# Mutating an antibody Fv against a molybdopterin synthase sulfur carrier subunit

Target, the bacterial molybdopterin synthase sulfur carrier subunit: MKIKVKGYFNFKEAFRNLGISEIEMAGGTVIGLFDDLFDRFGEEVTDLIYDSRTNRVRGDIRILLNGRHIVHLPKGLDTELKEGDEVALFPPVAGG

Starting Fv: VH: QVQLQESGAEVMKPGASVKISCKATGYTFTKRNMEWMKQRPGGGLEYIGEINPKDGSTYYNEKFKGKATFTADTSSNTAYMQLSSLTSEDSAVYYCARYPLILDYWGQGTTLTVSS VL: DIELTQSPATLSVTPGDSVSLSCRASQSIGSYLHWYQQKSHEPPRLLIKYAISLASGIPSRFSGSGSGTDFTLSINSVETEDFGMYFCGQNRPRTITFGGGTKLEIK

The two are predicted to dock like this:
Amino acid sequence: MKIKVKGYFNFKEAFRNLGISEIEMAGGTVIGLFDDLFDRFGEEVTDLIYDSRTNRVRGDIRILLNGRHIVHLPKGLDTELKEGDEVALFPPVAGG
Amino acid sequence: QVQLQESGAEVMKPGASVKISCKATGYTFTKRNMEWMKQRPGGGLEYIGEINPKDGSTYYNEKFKGKATFTADTSSNTAYMQLSSLTSEDSAVYYCARYPLILDYWGQGTTLTVSS
Amino acid sequence: DIELTQSPATLSVTPGDSVSLSCRASQSIGSYLHWYQQKSHEPPRLLIKYAISLASGIPSRFSGSGSGTDFTLSINSVETEDFGMYFCGQNRPRTITFGGGTKLEIK
């Protein structure tokens, strides 16, 4: 299945430089997509999304699935992705 | 390509200490946490804990507090686990594995035998 | 700590058979369940990440399903190279835990 991945602000520049816009996956969740990005695109993507202090996705970034923030989804990061879904990432607001 | 190379097998006496190494290549050592696992013969895997090589911070499974101590040497890209006050219960294969979100690359394992 | 209970403990099959292995968590872990294969004298090898996603380089005869507390690893048409131990592992909380394993052996 094909997932659209869109970065804003400094994520936009990083994703453009790495050629990230659409990801082919065998299936998975939002968190599984991030792990796949880390595996395929290495440290530059990992540094944008992963927090080694907590061993989790950064809590200070915003993640939207089809325009809706994952905190408003029943399963959050565990939400299953479907063909043509769009995942958008925003950096933290200043101070972050 | 990512590789984790552990130190060789050890035979130790009860009461001694041992230091197992895990040398990382193929990625930036300070950007990923290093995890440690124990596997006794015929048994399942047990999580010991982790080290963040960038700042040296550690997290230990409660079962291994006082038994295991983690360090990392960023100049040699090597993580270390010291096991103290060895008993026969410490006889096992010990693995290092790389994080982030999952354990994606594992060392080859270090066999520790503790016998009198 | 989250306990992972794997069943069956041993599964004896002939190459070509299709099989399913079960892993049950003591409380919900969402999709934070991973499957590993371990052959004799080797480290574990990641097969399935986040319950359903195939890891890089893993044959498509392997698949995962489930979420929350009940998870399944399926092998469609077992090959001789598939015999060995299979573990589930979870990393929802900071303390990682593993199931006791299922041994897949030749009948």
């Amino acid at each position: 299945m094909k997932i659209k991945v869109k970065g804003y602000f400094n994520f936009k520049e990083a994703f453009r430089n790495l050629g990230i816009s659409e990801i082919e996956m065998a299936g998975g969740t939002v968190i599984g997509l991030f792990d796949d990005l880390f595996d395929r695109f290495g440290e530059e993507v990992t540094d944008l999304i992963y927090d080694s202090r907590t061993n989790r996705v950064r809590g200070d970034i915003r993640i939207l699935l089809n325009g809706r923030h994952i905190v408003h989804l029943p399963k959050g990061l565990d939400t299953e992705l479907k063909e043509g879904d769009e995942v958008a990432l925003f950096p933290p607001v200043a101070g972050g | 390509q990512v590789q984790l190379q552990e130190s060789g097998a050890e035979v130790m006496k009860p009461g001694a200490s041992v230091k197992i190494s895990c040398k990382a290549t193929g990625y930036t050592f300070t950007k990923r946490n290093m995890e440690w696992m124990k596997q006794r013969p015929g048994g399942g895997l047990e999580y010991i804990g982790e080290i963040n090589p960038k700042d040296g911070s550690t997290y230990y499974n409660e079962k291994f507090k006082g038994k295991a101590t983690f360090t990392a040497d960023t100049s040699s890209n090597t993580a270390y686990m010291q096991l103290s006050s060895l008993t026969s219960e410490d006889s096992a294969v010990y693995y290092c594995a790389r994080y982030p979100l999952i354990l994606d690359y594992w060392g080859q394992g270090t066999t520790l035998t503790v016998s009198s | 700590d989250i306990e992972l209970t794997q069943s069956p403990a041993t599964l004896s099959v002939t190459p070509g058979d299709s099989v399913s292995l079960s892993c049950r968590a003591s409380q919900s872990i969402g999709s934070y369940l991973h499957w590993y294969q371990q052959k004799s004298h080797e480290p574990p090898r990641l097969l399935i990440k986040y319950a359903i996603s195939l890891a890089s380089g893993i044959p498509s005869r392997f698949s995962g399903s489930g979420s929350g507390t009940d998870f399944t690893l399926s092998i469609n048409s077992v090959e001789t190279e598939d015999f060995g131990m299979y573990f589930c592992g979870q990393n929802r909380p900071r303390t990682i835990t593993f199931g006791g394993g299922t041994k897949l052996e030749i009948k």

The site combines a helical face, where hydrophobic I31 and F38 lie among acidic D35, D36, D39, E43 and D47, with a region around Y50 and N55 and loop residues such as G28 and D78. Binder residues carry the prefix VH or VL; unprefixed residues are the target's. Numbering is sequential along each chain.

All structures and outcomes here come from prediction, not measurement. Each candidate is built on, and compared with, the best design so far, called the incumbent.

## 1. VH Y99T and VL G30E

VH Y99 in CDR-H3 rests against Y50 and N55, while VL G30 in CDR-L1 grazes D78. Predicted affinity after these mutations stands far below that of the starting design. The candidate cannot be placed reliably. Lost aromatic packing or repulsion between the glutamate and D78 could be responsible.

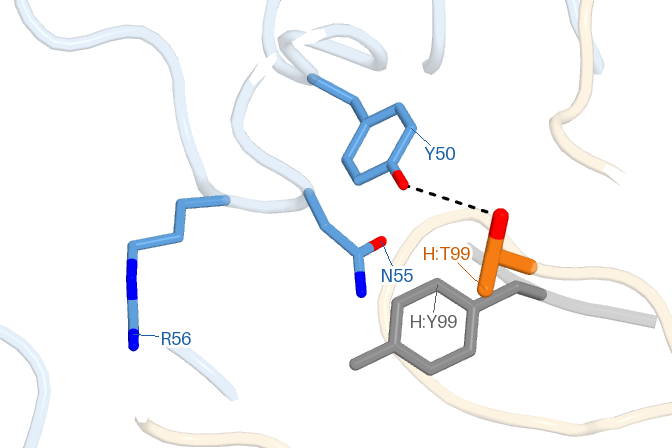
VH Y99T is shown with the old side chain gray, the new one orange, and target Y50, N55 and R56 blue. In every panel, a dashed line is a polar contact in that particular model; the discussion ignores those that don't recur across predictions.

## 2. VL K49N and VL S56K

Framework residue VL K49 forms salt bridges with D35 and D36, and VL S56 in CDR-L2 brushes D39. The pair probably impairs binding severely, according to the prediction. No dependable binding geometry emerges, which suggests that a lysine added elsewhere cannot replace the one facing these acids.

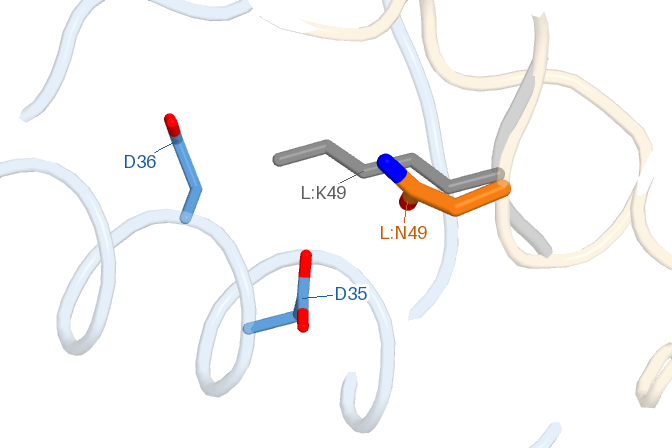
VL K49N is overlaid on the incumbent's pose beside D35 and D36.

## 3. VH N33K and VH Y99H

VH N33 in CDR-H1 hydrogen-bonds to N55 and the S52 backbone, while VH Y99 lies against Y50 and N55. The mutations are expected to lower affinity sharply. The complex is too uncertain to assign contacts, but lysine may be too long for the asparagine's bonds, and histidine offers less packing surface than tyrosine.

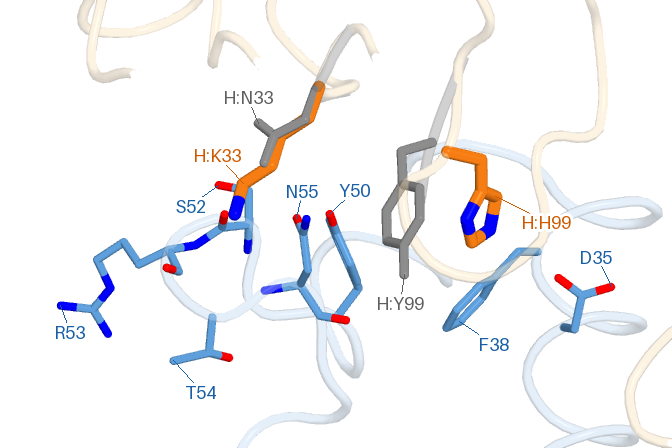
VH N33K and VH Y99H are overlaid on the incumbent's pose near Y50, S52 and N55.

## 4. VH R32Y and VL R92Y

VH R32 in CDR-H1 leans on T46. VL R92 in CDR-L3 pairs with D78 and hydrogen-bonds to R56 through its own backbone. Computed affinity falls far below the incumbent's. The Fv finds no convincing placement, plausibly because both mutations remove positive charge opposite an acidic surface.

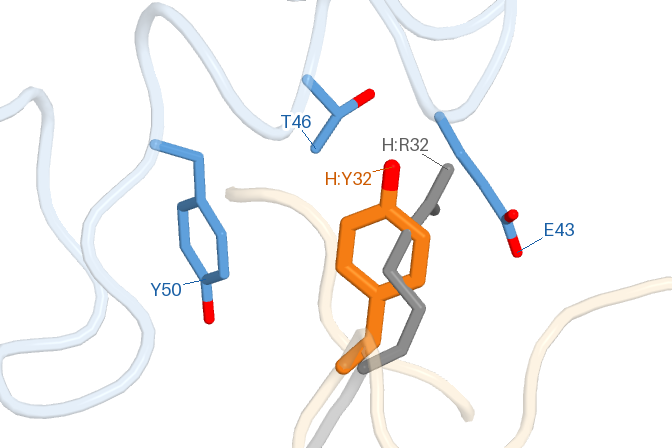
VH R32Y is overlaid on the incumbent's pose near E43, T46 and Y50.

## 5. VH I102R and VL S53M

VH I102 in CDR-H3 sits against D35, and VL S53 in CDR-L2 hydrogen-bonds to the G27 backbone. Together the mutations are predicted to improve binding greatly, and this candidate becomes the incumbent.

VH R102 forms salt bridges with D35 and D39, VL M53 lies across M25, G28 and G32, and VL K49 now also reaches D39. Better charge matching and broader nonpolar contact may both contribute, though their shares cannot be separated.

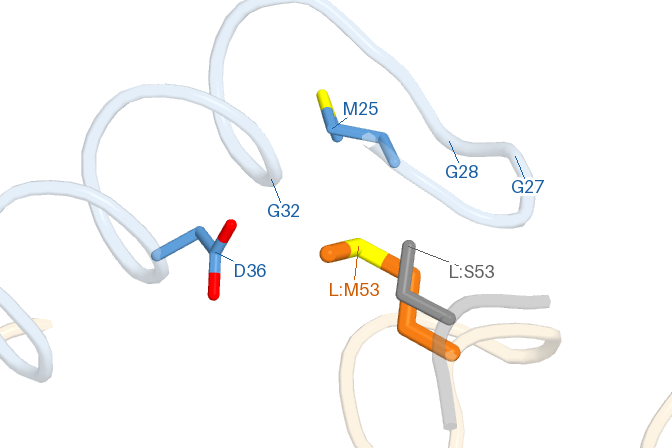
VL S53M is shown with M25, G27, G28 and G32.

## 6. VH D55T and VL G30H

VH D55 in CDR-H2 and VL G30 make only glancing contact with R53 and D78, respectively. These mutations are expected to reduce affinity substantially. VH T55 has no stable partner, and VL H30 hydrogen-bonds to R56. The Fv shifts and VH N33 loses its bonds to S52 and N55, although VH Y99 gains one to N55. The glycine's position may have little room for a side chain.

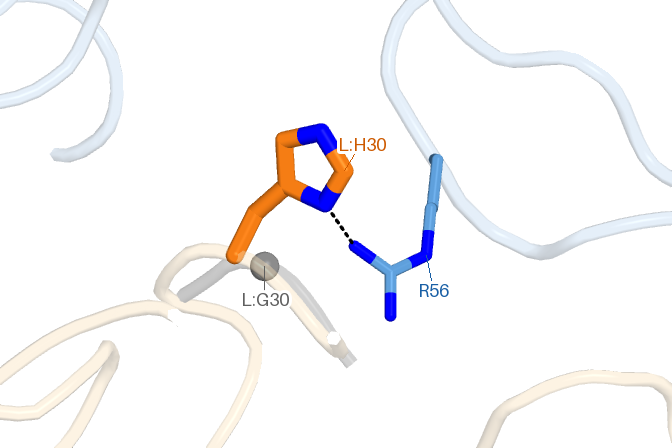
VL G30H is shown near R56, with the old binder overlaid on the new pose.

## 7. VH T28I and VL R92Y

VH T28 in CDR-H1 hydrogen-bonds to E43 through side chain and backbone, while VL R92 engages D78 and R56. Modelled affinity stands below the incumbent's. VH I28 disengages and VL Y92 merely skims R56. The likely cost is the loss of polar contacts that required a threonine hydroxyl or a positive charge.

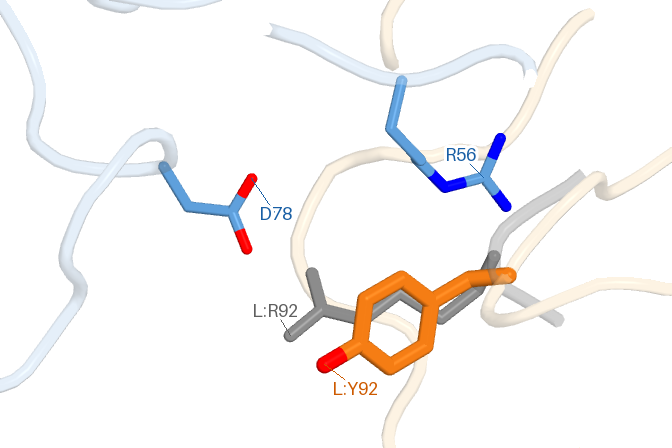
VL R92Y is shown with R56 and D78.

## 8. VH N52L and VL N91Y

VH N52 in CDR-H2 hydrogen-bonds to S52, and the backbone of VL N91 in CDR-L3 bonds to R56. The pair makes no appreciable difference to predicted binding, so the incumbent stays. VH L52 rests on S52, while VL Y91 has no lasting contact. Backbone bonds to R56 disappear, perhaps offset by new ones from VH K31 to S52 and from VH P100 to Y50.

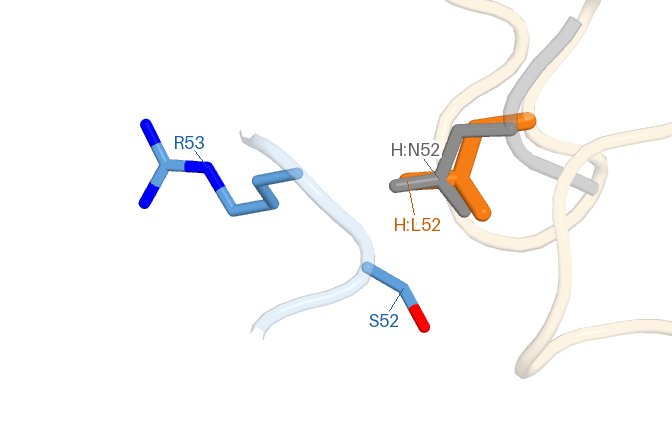
VH N52L is shown with S52 and R53.

## 9. VH L101F and VL R94S

VH L101 in CDR-H3 nestles among I31, D35, F38 and Y50, whereas VL R94 in CDR-L3 only grazes R53 and R56. The mutations are expected to lower affinity. VH F101 keeps I31 and Y50 and reaches V57, but leaves D35 and F38. VL S94 holds no contact, and VL R92 loses its bond to R56. A flat ring may fit this patch less well than leucine.

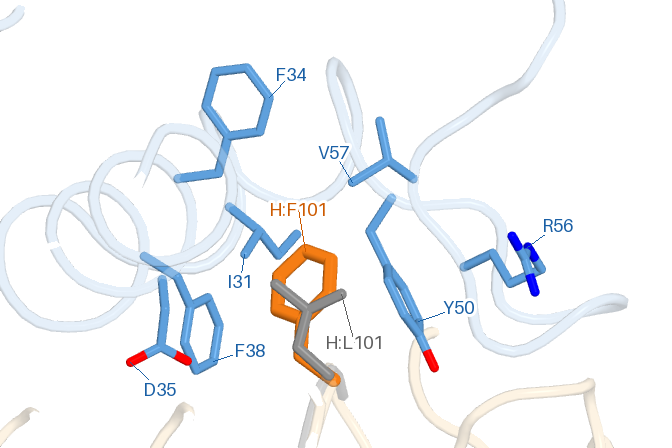
VH L101F is shown with I31, D35, F38, Y50 and V57.

## 10. VH Y99E and VH L101I

In the incumbent, VH Y99 contacts N55, and VH L101 spans I31, D35, F38 and Y50. Predicted affinity after these mutations lies far below the incumbent's. VH E99 still meets N55, but VH I101 retains only Y50. Branching nearer the backbone may spoil the fit, and added negative charge may suit this acidic site poorly.

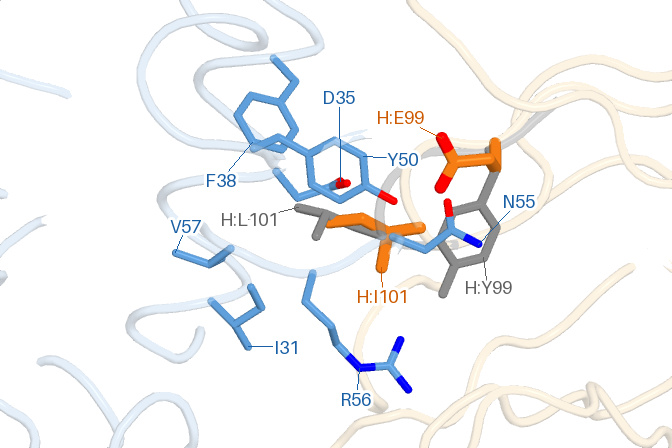
VH Y99E and VH L101I are shown with I31, D35, F38, Y50 and N55.

## 11. VH T28R and VH K31V

In CDR-H1, VH T28 bonds to E43 and VH K31 forms a salt bridge with D47. The pair is predicted to impair binding. VH R28 keeps the backbone bond to E43 and takes over D47, while VH V31 makes only faint contacts. Relocating the charge apparently does not repay the lost threonine bond and lysine packing.

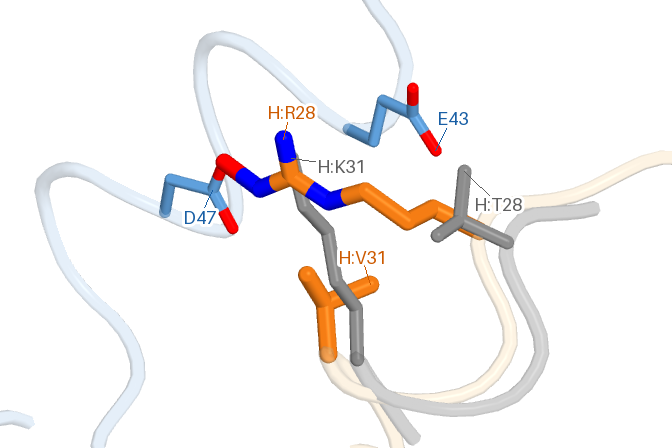
VH T28R and VH K31V are shown with E43 and D47.

## 12. VH N52A and VH P100L

VH N52 bonds to S52, and VH P100 in CDR-H3 lies against F38 and Y50. The mutations are expected to raise affinity, and both carry forward in a new incumbent.

VH L100 keeps the proline's partners and adds T46, while VH A52 has no steady partner. VL Y32 and VL Y50 gain hydrogen bonds to D78 and D35, respectively, as VH N33 and VH E50 lose theirs around N55. Fuller hydrophobic packing and the new bonds may outweigh those losses.

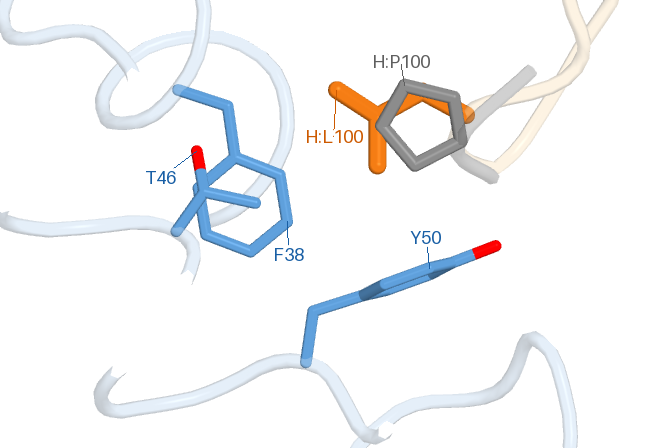
VH P100L is shown with F38, T46 and Y50.

## 13. VH L100P and VH R102I

These reversions replace VH L100, which covers F38, T46 and Y50, and VH R102, which pairs with D35 and D39. Computed affinity drops below the incumbent's. VH P100 misses T46, VH I102 scarcely reaches D35, and VH L101 loses F34 and D35. The result supports the leucine and arginine jointly without isolating either.

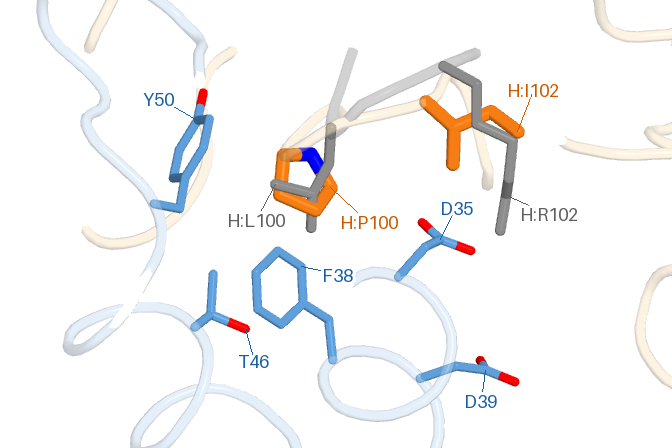
VH L100P and VH R102I are shown with D35, F38, D39, T46 and Y50.

## 14. VL S31R and VL Y50R

VL S31 in CDR-L1 brushes T29. VL Y50 in CDR-L2 covers I31, G32 and D35 and hydrogen-bonds to the last. The prediction is that the pair weakens binding. VL R31 gains a salt bridge with E80, but VL R50 loses G32 and the hydrogen bond, and VL K49 releases D36. Extra positive charge seems a poor substitute for a well-fitted tyrosine.

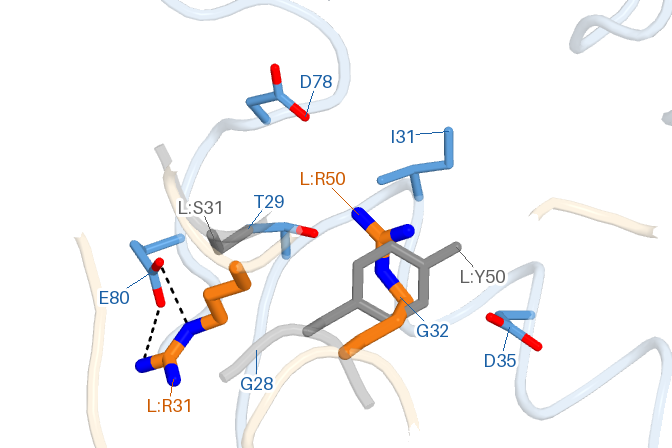
VL S31R and VL Y50R are shown with T29, I31, G32, D35 and E80.

## 15. VH A52N and VL M53S

These reversions replace VH A52, which lacks a stable contact, and VL M53, which covers M25, G28 and G32. They are expected to lower affinity. VL S53 regains its bond to the G27 backbone, while VH N52 only skims S52 and R53. Lost methionine packing is a plausible cause, although the asparagine may contribute.

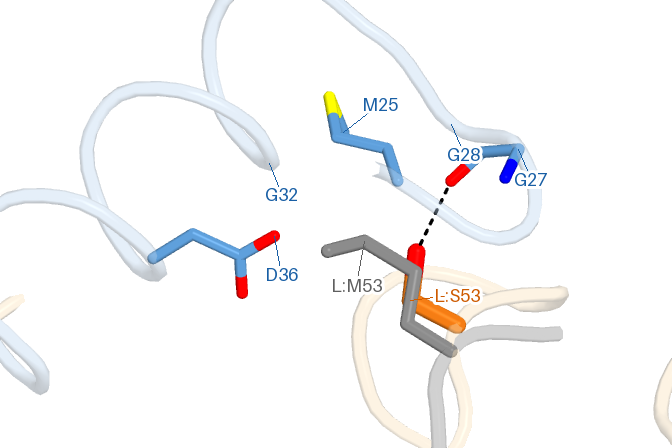
VL M53S is shown with M25, G27, G28 and G32.

## The resulting design and the target's preferences

Candidate 12 is the best overall, carrying VH N52A, VH P100L, VH I102R and VL S53M. Its predicted binding is far better than the starting design's, with moderate confidence in the modelled interface.

Final Fv: VH: QVQLQESGAEVMKPGASVKISCKATGYTFTKRNMEWMKQRPGGGLEYIGEIAPKDGSTYYNEKFKGKATFTADTSSNTAYMQLSSLTSEDSAVYYCARYLLRLDYWGQGTTLTVSS VL: DIELTQSPATLSVTPGDSVSLSCRASQSIGSYLHWYQQKSHEPPRLLIKYAIMLASGIPSRFSGSGSGTDFTLSINSVETEDFGMYFCGQNRPRTITFGGGTKLEIK

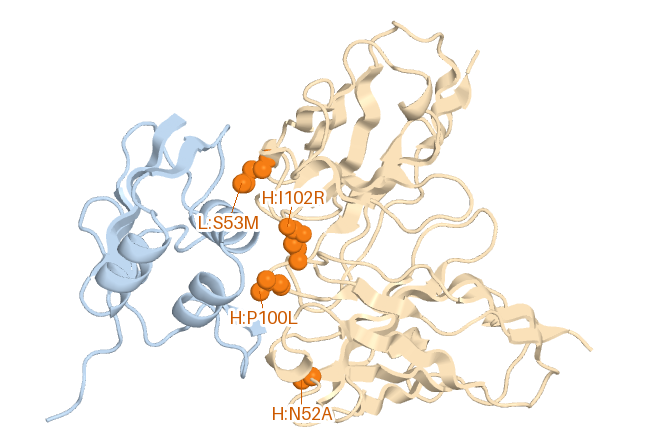
The final complex is shown with the target pale blue, the binder pale orange and the mutated side chains as orange spheres.

The predictions favor a hydrophobic center bordered by well-placed positive charges. Leucines at VH 100 and VH 101 cover the patch around I31, F38 and Y50, with VL Y50 and VL M53 extending the packing toward G32 and M25. VH R102 and VL K49 meet the acids from D35 to D39, VH K31 and VH R32 meet D47, and VL R92 meets D78. The predictions also favor keeping the hydroxyl of VH T28, the ring of VH Y99 and glycine at VL 30, whereas VH 52 appears tolerant.

They disfavor removing paired positive charges, adding acidic residues, reshaping VH L101 and trading VL Y50 for arginine. Because the mutations come in pairs, each single-position preference remains an inference.